The binder, a nanobody, covered a surface of a DM2 domain-containing protein from a viral metagenome where helices with exposed nonpolar side chains meet lysine-rich loops. All structures and binding effects described here were inferred by computation, and none was observed.

Target sequence: MSQAANQQQQQEATTTSQSEVETLFQSILDDSQSLQTSYKSWCQTVKKLQKEMEKEAKKLAKQKPKRKVKQKPQKVTKAMRAFMVKNGGEDSDSYTRQVMMKAVSVYIKEKKLQNEANKKQWAKDATLTKLFGLKEEWYTFMQINGILSRIVVKSA

Starting nanobody sequence: QVQLVESGGGLVQAGDSLRLSCAASGLTFSNLEMGWFRQAPGREREFVASITPSGSPFYGTDSVKGRFAISRDNAKNTMYLQMNSLKPEDTAVYYCAAVDVLDEDPFASYWGQGTQVTVSS

The predicted pose of the binder on its target:
């Protein structure tokens, strides 16, 4: 209940300090409300920060397995060597699996083979089909791991 | 909180079967491509199999394709790997992995802690 409305409503509270006191009280109450609103906003920001920290923790848990041993280059076919050179790889008779996966991924993006509705999927083309013996119409990037394992790991 | 928890590993004899499970929580399972990787001591982690959100399987090598079967049960938020005719060469830590198809990074993935599979001759 506003004290200004109850106290000195009457004519004597007339012109001067009574009205000014009521005005000052209302200003203090308004400032208190504004401060409380600001405090609530700050609490919301803290909660948002906590949520973002949880999101970052999930991102760290989402890491790929770290290699315990340096990756050894694997010998590749002449066709894979030609593919690697065309797609930004150094000319070599051997490549690490990581380098080959990157080259295939770059090729897929440059040739715009990704599915627009699901950019984790990509379509085969004549080059990739001939190189890897692809039979399916759509593949995922996770499946590049399997494609390379089927073809290049056999030299071990 | 995102968790992938593998189970079903153990010590078996050559020729035996095992079924691995990977329970996922903290994600929308129907949006996940799920996969199995394995790592033998002193070797690089290798791809075993994956399964799309719609249930299409994909296998890493012909020797795995003939003996292993990947499946998923979206109602239980669980992926499985049925491993038949196990060989000592299958001895490894088996890891569950998941990729959210809505994530922009094609290599971003979630990983489980792994379950040990040991096949004695």
């Amino acid at each position: 209940m506003s004290q200004a409305a109850n106290q000195q409503q009457q004519q004597e509270a007339t012109t001067t300090s009574q009205s000014e006191v009521e005005t000052l009280f209302q200003s203090i109450l308004d400032d208190s409300q504004s401060l409380q609103t600001s405090y609530k906003s700050w609490c919301q920001t803290v909660k948002k920060l906590q949520k973002e920290m949880e999101k970052e923790a999930k991102k760290l848990a989402k890491q790929k397995p770290k290699r315990k041993v340096k990756q050894k280059p694997q010998k590749v076919t002449k066709a894979m060597r030609a593919f690697m050179v065309k797609n930004g790889g150094e000319d070599s008779d051997s490549y690490t699996r990581q380098v080959m996966m990157k080259a295939v991924s770059v090729y897929i993006k440059e040739k715009k083979l990704q599915n627009e509705a699901n950019k984790k999927q990509w379509a085969k083309d004549a080059t990739l089909t001939k190189l890897f013996g692809l039979k399916e119409e759509w593949y995922t990037f996770m499946q590049i791991n399997g494609i390379l394992s089927r073809i290049v790991v056999k030299s071990a | 909180q995102v968790q992938l928890v593998e189970s079903g590993g153990g010590l078996v004899q050559a020729g035996d079967s095992l079924r691995l499970s990977c329970a996922a929580s903290g994600l929308t399972f129907s949006n996940l491509e799920m996969g199995w990787f394995r790592q033998a001591p002193g070797r690089e982690r290798e791809f075993v199999a994956s399964i799309t959100p719609s249930g299409s399987p994909f296998y890493g090598t012909d020797s795995v394709k003939g003996r292993f079967a990947i499946s998923r049960d979206n109602a239980k938020n669980t992926m499985y790997l049925q491993m038949n005719s196990l060989k000592p060469e299958d001895t490894a830590v088996y890891y569950c992995a998941a990729v959210d198809v809505l994530d922009e990074d094609p290599f971003a993935s979630y990983w489980g802690q792994g379950t040990q599979v040991t096949v004695s001759s």

Residues are numbered sequentially along each chain, without an antibody numbering scheme. At the start, the binder's F37, F47, S50 and F58 lay against the target's helical stretch from M142 to I147, while CDR3 reached K62, M101, S105, K120 and F141.

## Round 1: F107L

F107L in CDR3 ranked better than the starting design. The phenylalanine had rested on the target's helical M101 and S105. Leucine kept S105 and lost M101, while the binder's P106 gained contact with target K109. The smaller nonpolar side chain may have let the loop settle more closely. This variant became the working design.

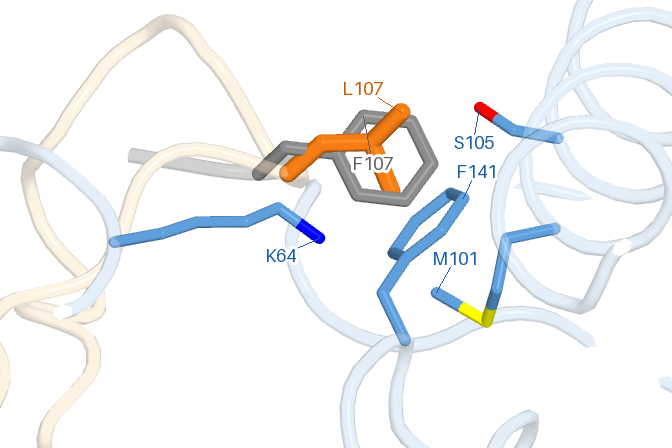
F107L beside target M101, S105 and F141, with the old side chain in gray, the new in orange and target residues in blue. The close-ups each come from a single predicted structure, whose polar contacts are dashed; the text counts only contacts that most of the models share.

## Round 2: T28Y + D103Q + P106W

Predicted binding was much weaker with T28Y + D103Q + P106W. T28 in CDR1 had grazed target K58. In CDR3, D103 had formed a salt bridge with target K62 and a backbone hydrogen bond to K120, and P106 had touched K109 and F141. The variant could not be placed reliably, and lost charge could not be separated from added bulk as the cause.

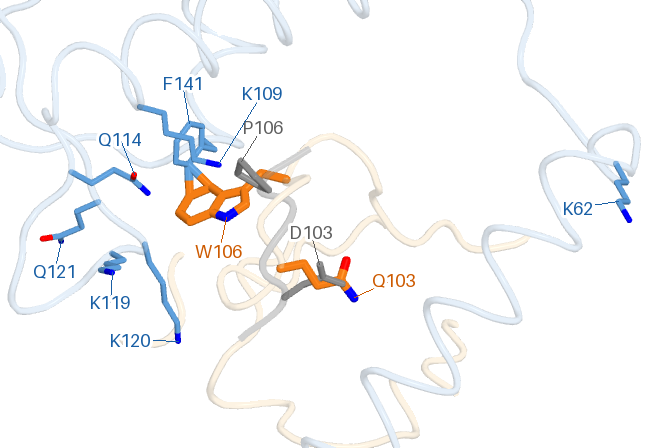
P106W and D103Q near target K62, K109, K120 and F141.

## Round 3: D105W

The CDR3 edit D105W ranked far worse. The aspartate had only brushed target K120, which does little to explain why no dependable pose emerged. A large aromatic in place of an acid may suit these lysine-rich surroundings poorly.

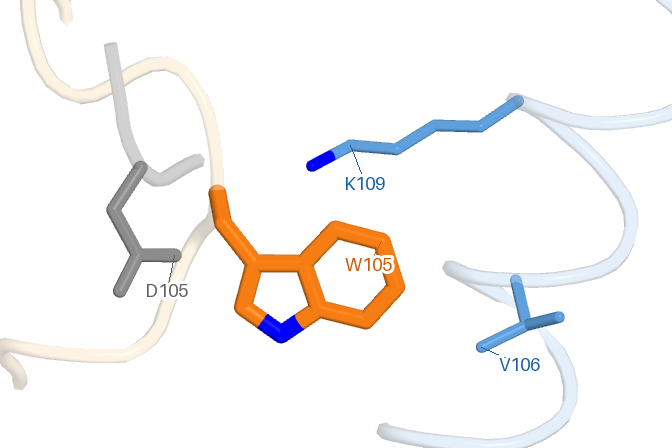
D105W with target V106 and K109.

## Round 4: D103N + P106S + Y110S

Together, D103N + P106S + Y110S were computed to be unfavorable, and the binding mode became uncertain. These CDR3 edits removed the charge paired with target K62, the proline against K109 and F141, and a tyrosine that lay along K58 and K62 and hydrogen-bonded to the K58 backbone. Any of these losses could have contributed.

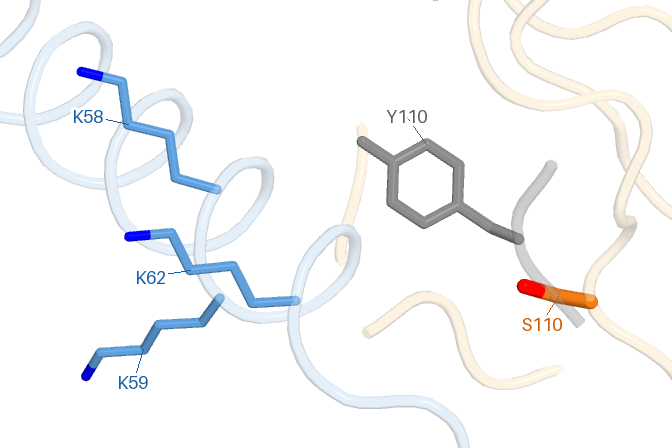
Y110S alongside target K58, K59 and K62.

## Round 5: S50G

With S50G in CDR2, the nanobody was expected to be a much weaker binder. Serine had sat against target M142, and the glycine variant had no trustworthy pose. Removing the side chain may have left a gap or loosened the binder's strand.

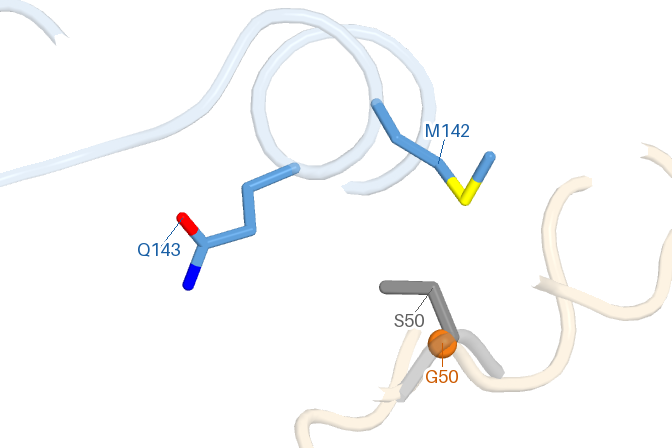
S50G next to target M142 and Q143.

## Round 6: V101Y

V101Y in CDR3 gave stronger predicted binding. Valine had contacted target K120, and tyrosine kept that contact while reaching N118. An aromatic ring offers a broad face to a lysine's hydrocarbon chain, which plausibly suited this target loop. The edit joined F107L in the working design.

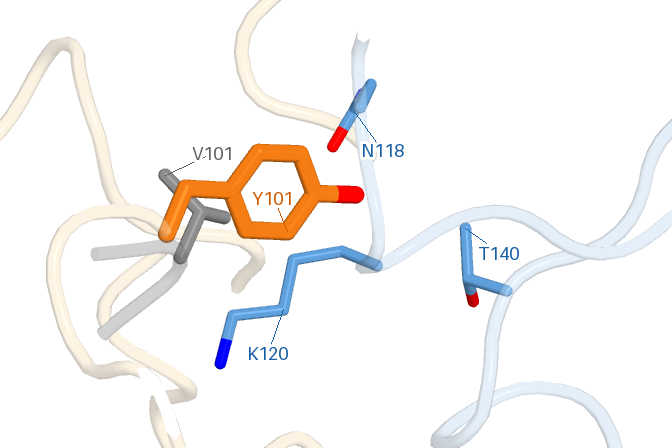
V101Y with target N118, K120 and T140.

## Round 7: F58M + D103S + L107I

The combination F58M + D103S + L107I ranked much worse and left the pose unresolved. F58 in CDR2 had covered target Y139, Q143, G146 and R150, L107 had met S105 and F141, and D103 had paired with K62. Losing the flat ring, the leucine's shape or the charge might each have mattered.

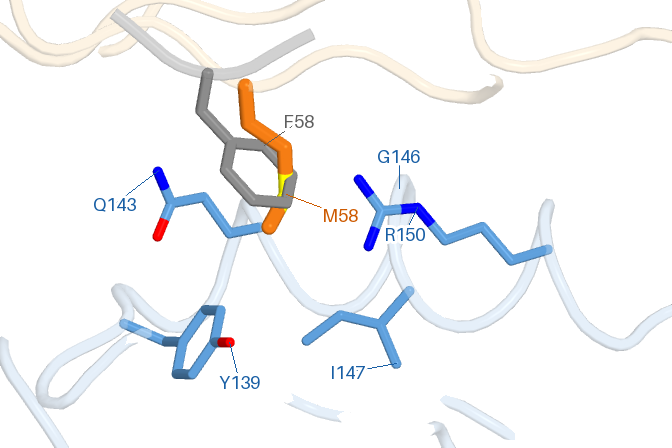
F58M facing target Y139, Q143, G146, I147 and R150.

## Round 8: D100I

D100I in CDR3 was computed to be strongly unfavorable. Aspartate had made a backbone hydrogen bond to target K120, whereas isoleucine found no lasting partner. The pose moved: the binder's D103 and D105 lost their backbone bonds to K120, and L107 left target F141. New contacts, E104 with target K119 and a salt bridge from D105 to target K109, apparently did not compensate.

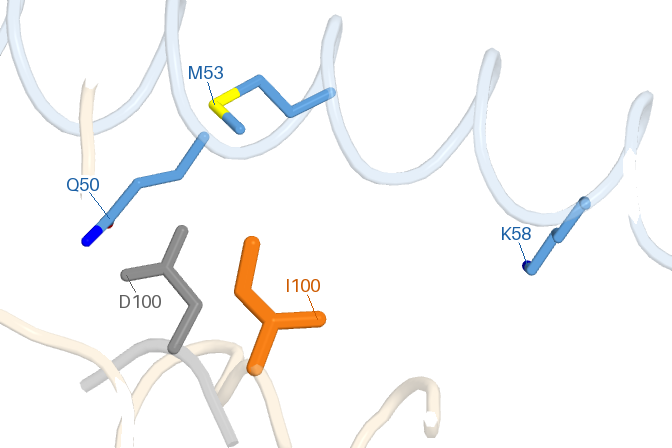
D100I with target Q50, M53 and K58.

## Round 9: S50L

Predicted binding became far weaker with S50L, and no convincing complex was modelled. Leucine might seem a natural partner for target M142, but the space serine occupied was probably too tight for it.

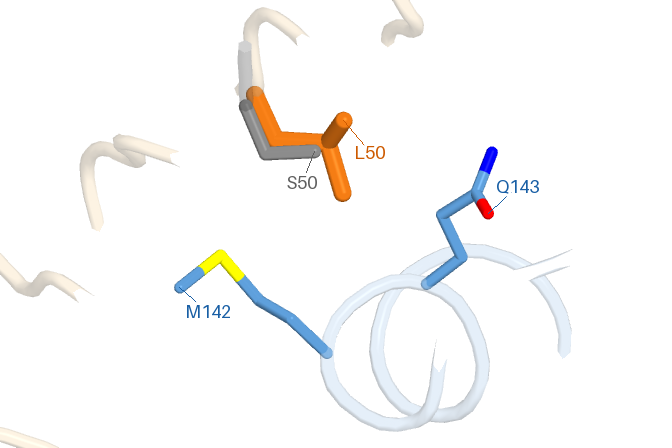
S50L beside target M142 and Q143.

## Round 10: L102N

L102N in CDR3 left the ranking essentially unchanged. Neither side chain held a persistent contact with the target, consistent with polarity mattering little here in this pose. The working design kept leucine.

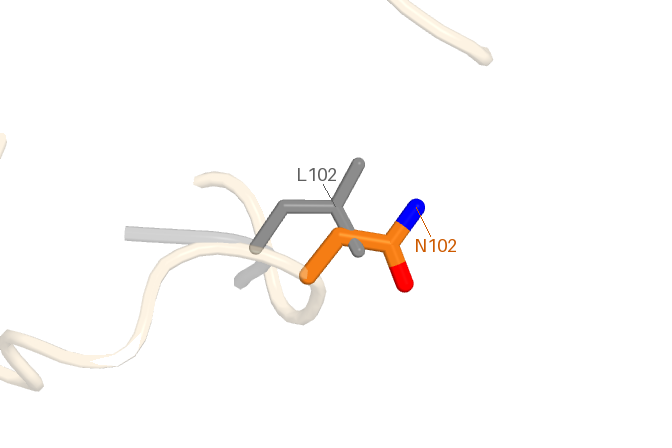
L102N, with no target residue close enough to be drawn.

## Round 11: E33T

The CDR1 edit E33T was expected to give a much weaker binder. Glutamate had hydrogen-bonded to target T140 and leaned on T140 and M142. With threonine, the nanobody's placement was unreliable, perhaps because this short, branched residue lacks a carboxylate.

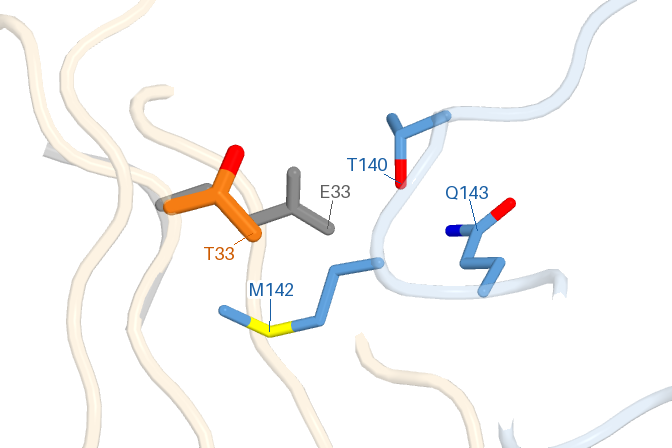
E33T laid onto the earlier pose, with target T140, M142 and Q143.

## Round 12: Y101W

Y101W ranked about level with the working design. Tryptophan retained contact with target N118 and K120 and added Q121, suggesting that either ring served and extra area brought little. Tyrosine was retained.

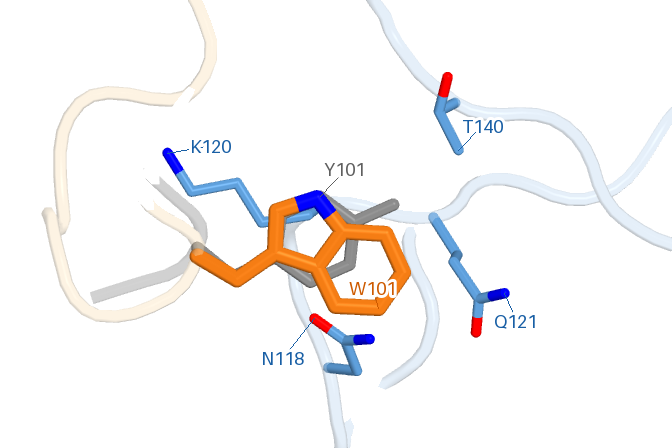
Y101W with target N118, K120, Q121 and T140.

## Round 13: S50Y

S50Y ranked far worse, with no credible pose to replace the one in which serine met target M142. Alongside the glycine and leucine results, this suggested a snug site that needs a side chain, but only a small one.

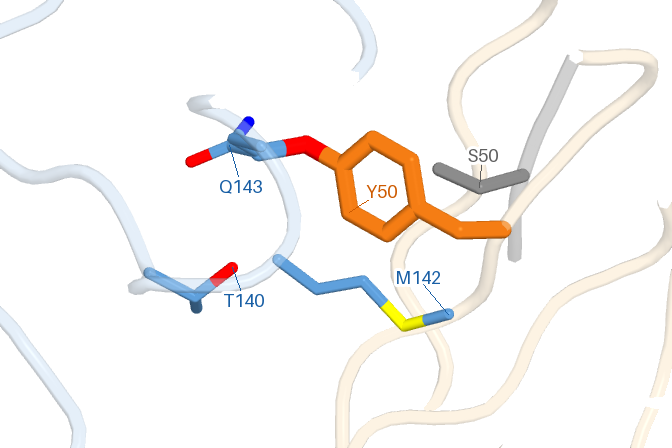
S50Y near target T140, M142 and Q143.

## Round 14: S50Y + V99L + Y110W

For S50Y + V99L + Y110W, predicted binding was much weaker and the pose uncertain. All three enlarged interface residues: S50 at target M142, V99 at K120 and M142, and Y110 at K62. Since S50Y had been highly unfavorable alone, little could be learned about the two CDR3 edits.

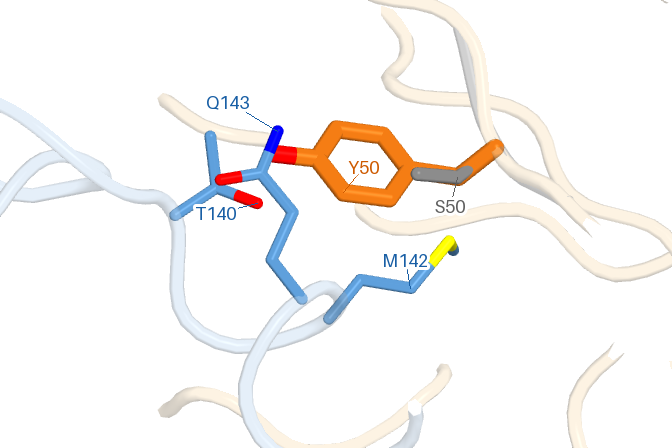
S50Y laid onto the earlier pose, with target T140, M142 and Q143.

## Round 15: E33D + V99S + D100I

E33D + V99S + D100I ranked far better and became the working design. D33 still touched target T140, but without glutamate's hydrogen bond or M142 contact. S99 only skimmed M142, where valine had met both M142 and K120. I100 gave up the backbone bond to K120 and settled against the target's helical L60 and A61.

The pose shifted, bringing the binder's V2 and L27 onto L60 as well. N31 in CDR1 gained a backbone hydrogen bond to K120, while D103 and D105 lost theirs. Because D100I alone had been strongly unfavorable, shortening residues 33 and 99 may have allowed isoleucine to reach this nonpolar patch, although no single edit can be credited.

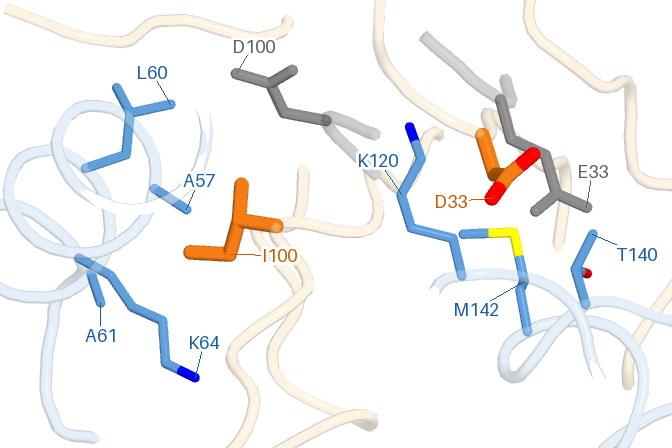
E33D and D100I with target A57, L60, A61, K120, T140 and M142.

## The resulting design

The best design carried E33D + V99S + D100I + V101Y + F107L. It ranked far better than the start, and its interface was predicted with confidence.

Final sequence: QVQLVESGGGLVQAGDSLRLSCAASGLTFSNLDMGWFRQAPGREREFVASITPSGSPFYGTDSVKGRFAISRDNAKNTMYLQMNSLKPEDTAVYYCAASIYLDEDPLASYWGQGTQVTVSS

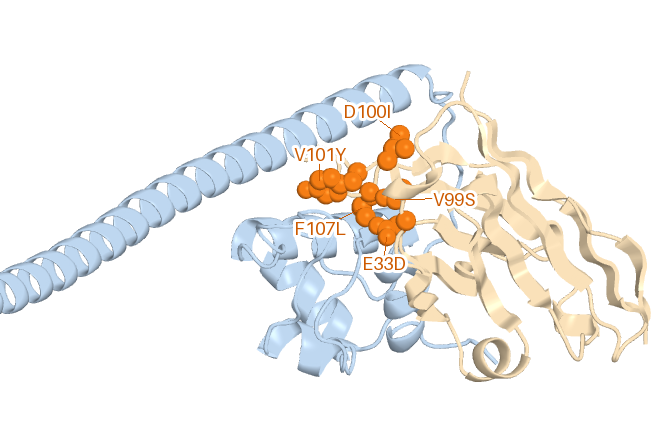
The whole final complex, with the target in pale blue, the binder in pale orange and side chains that differ from the start as orange spheres.

## What the predictions favor

The predictions favored a core of the binder's aromatic F37, F47 and F58 over the target's Y139–I147 stretch, although none was edited alone. Beside target M142, they favored serine at binder position 50 and an acid at 33, near T140. In CDR3, they favored an aromatic at 101 against target K120, and leucine at 107, which joined P106 on target F141. Isoleucine at 100, clustered with V2 and L27 on target L60, was favored only alongside D33 and S99.

The computed results argued against glycine or bulk at 50, threonine at 33, tryptophan at 105 and D100I alone. Every variant that neutralized D103 also ranked worse, but each carried other edits. In the final model, D103 paired with target K119 yet, like E104, lay close to the like-charged target E54, so CDR3 acids appear best placed toward the lysines and away from that glutamate.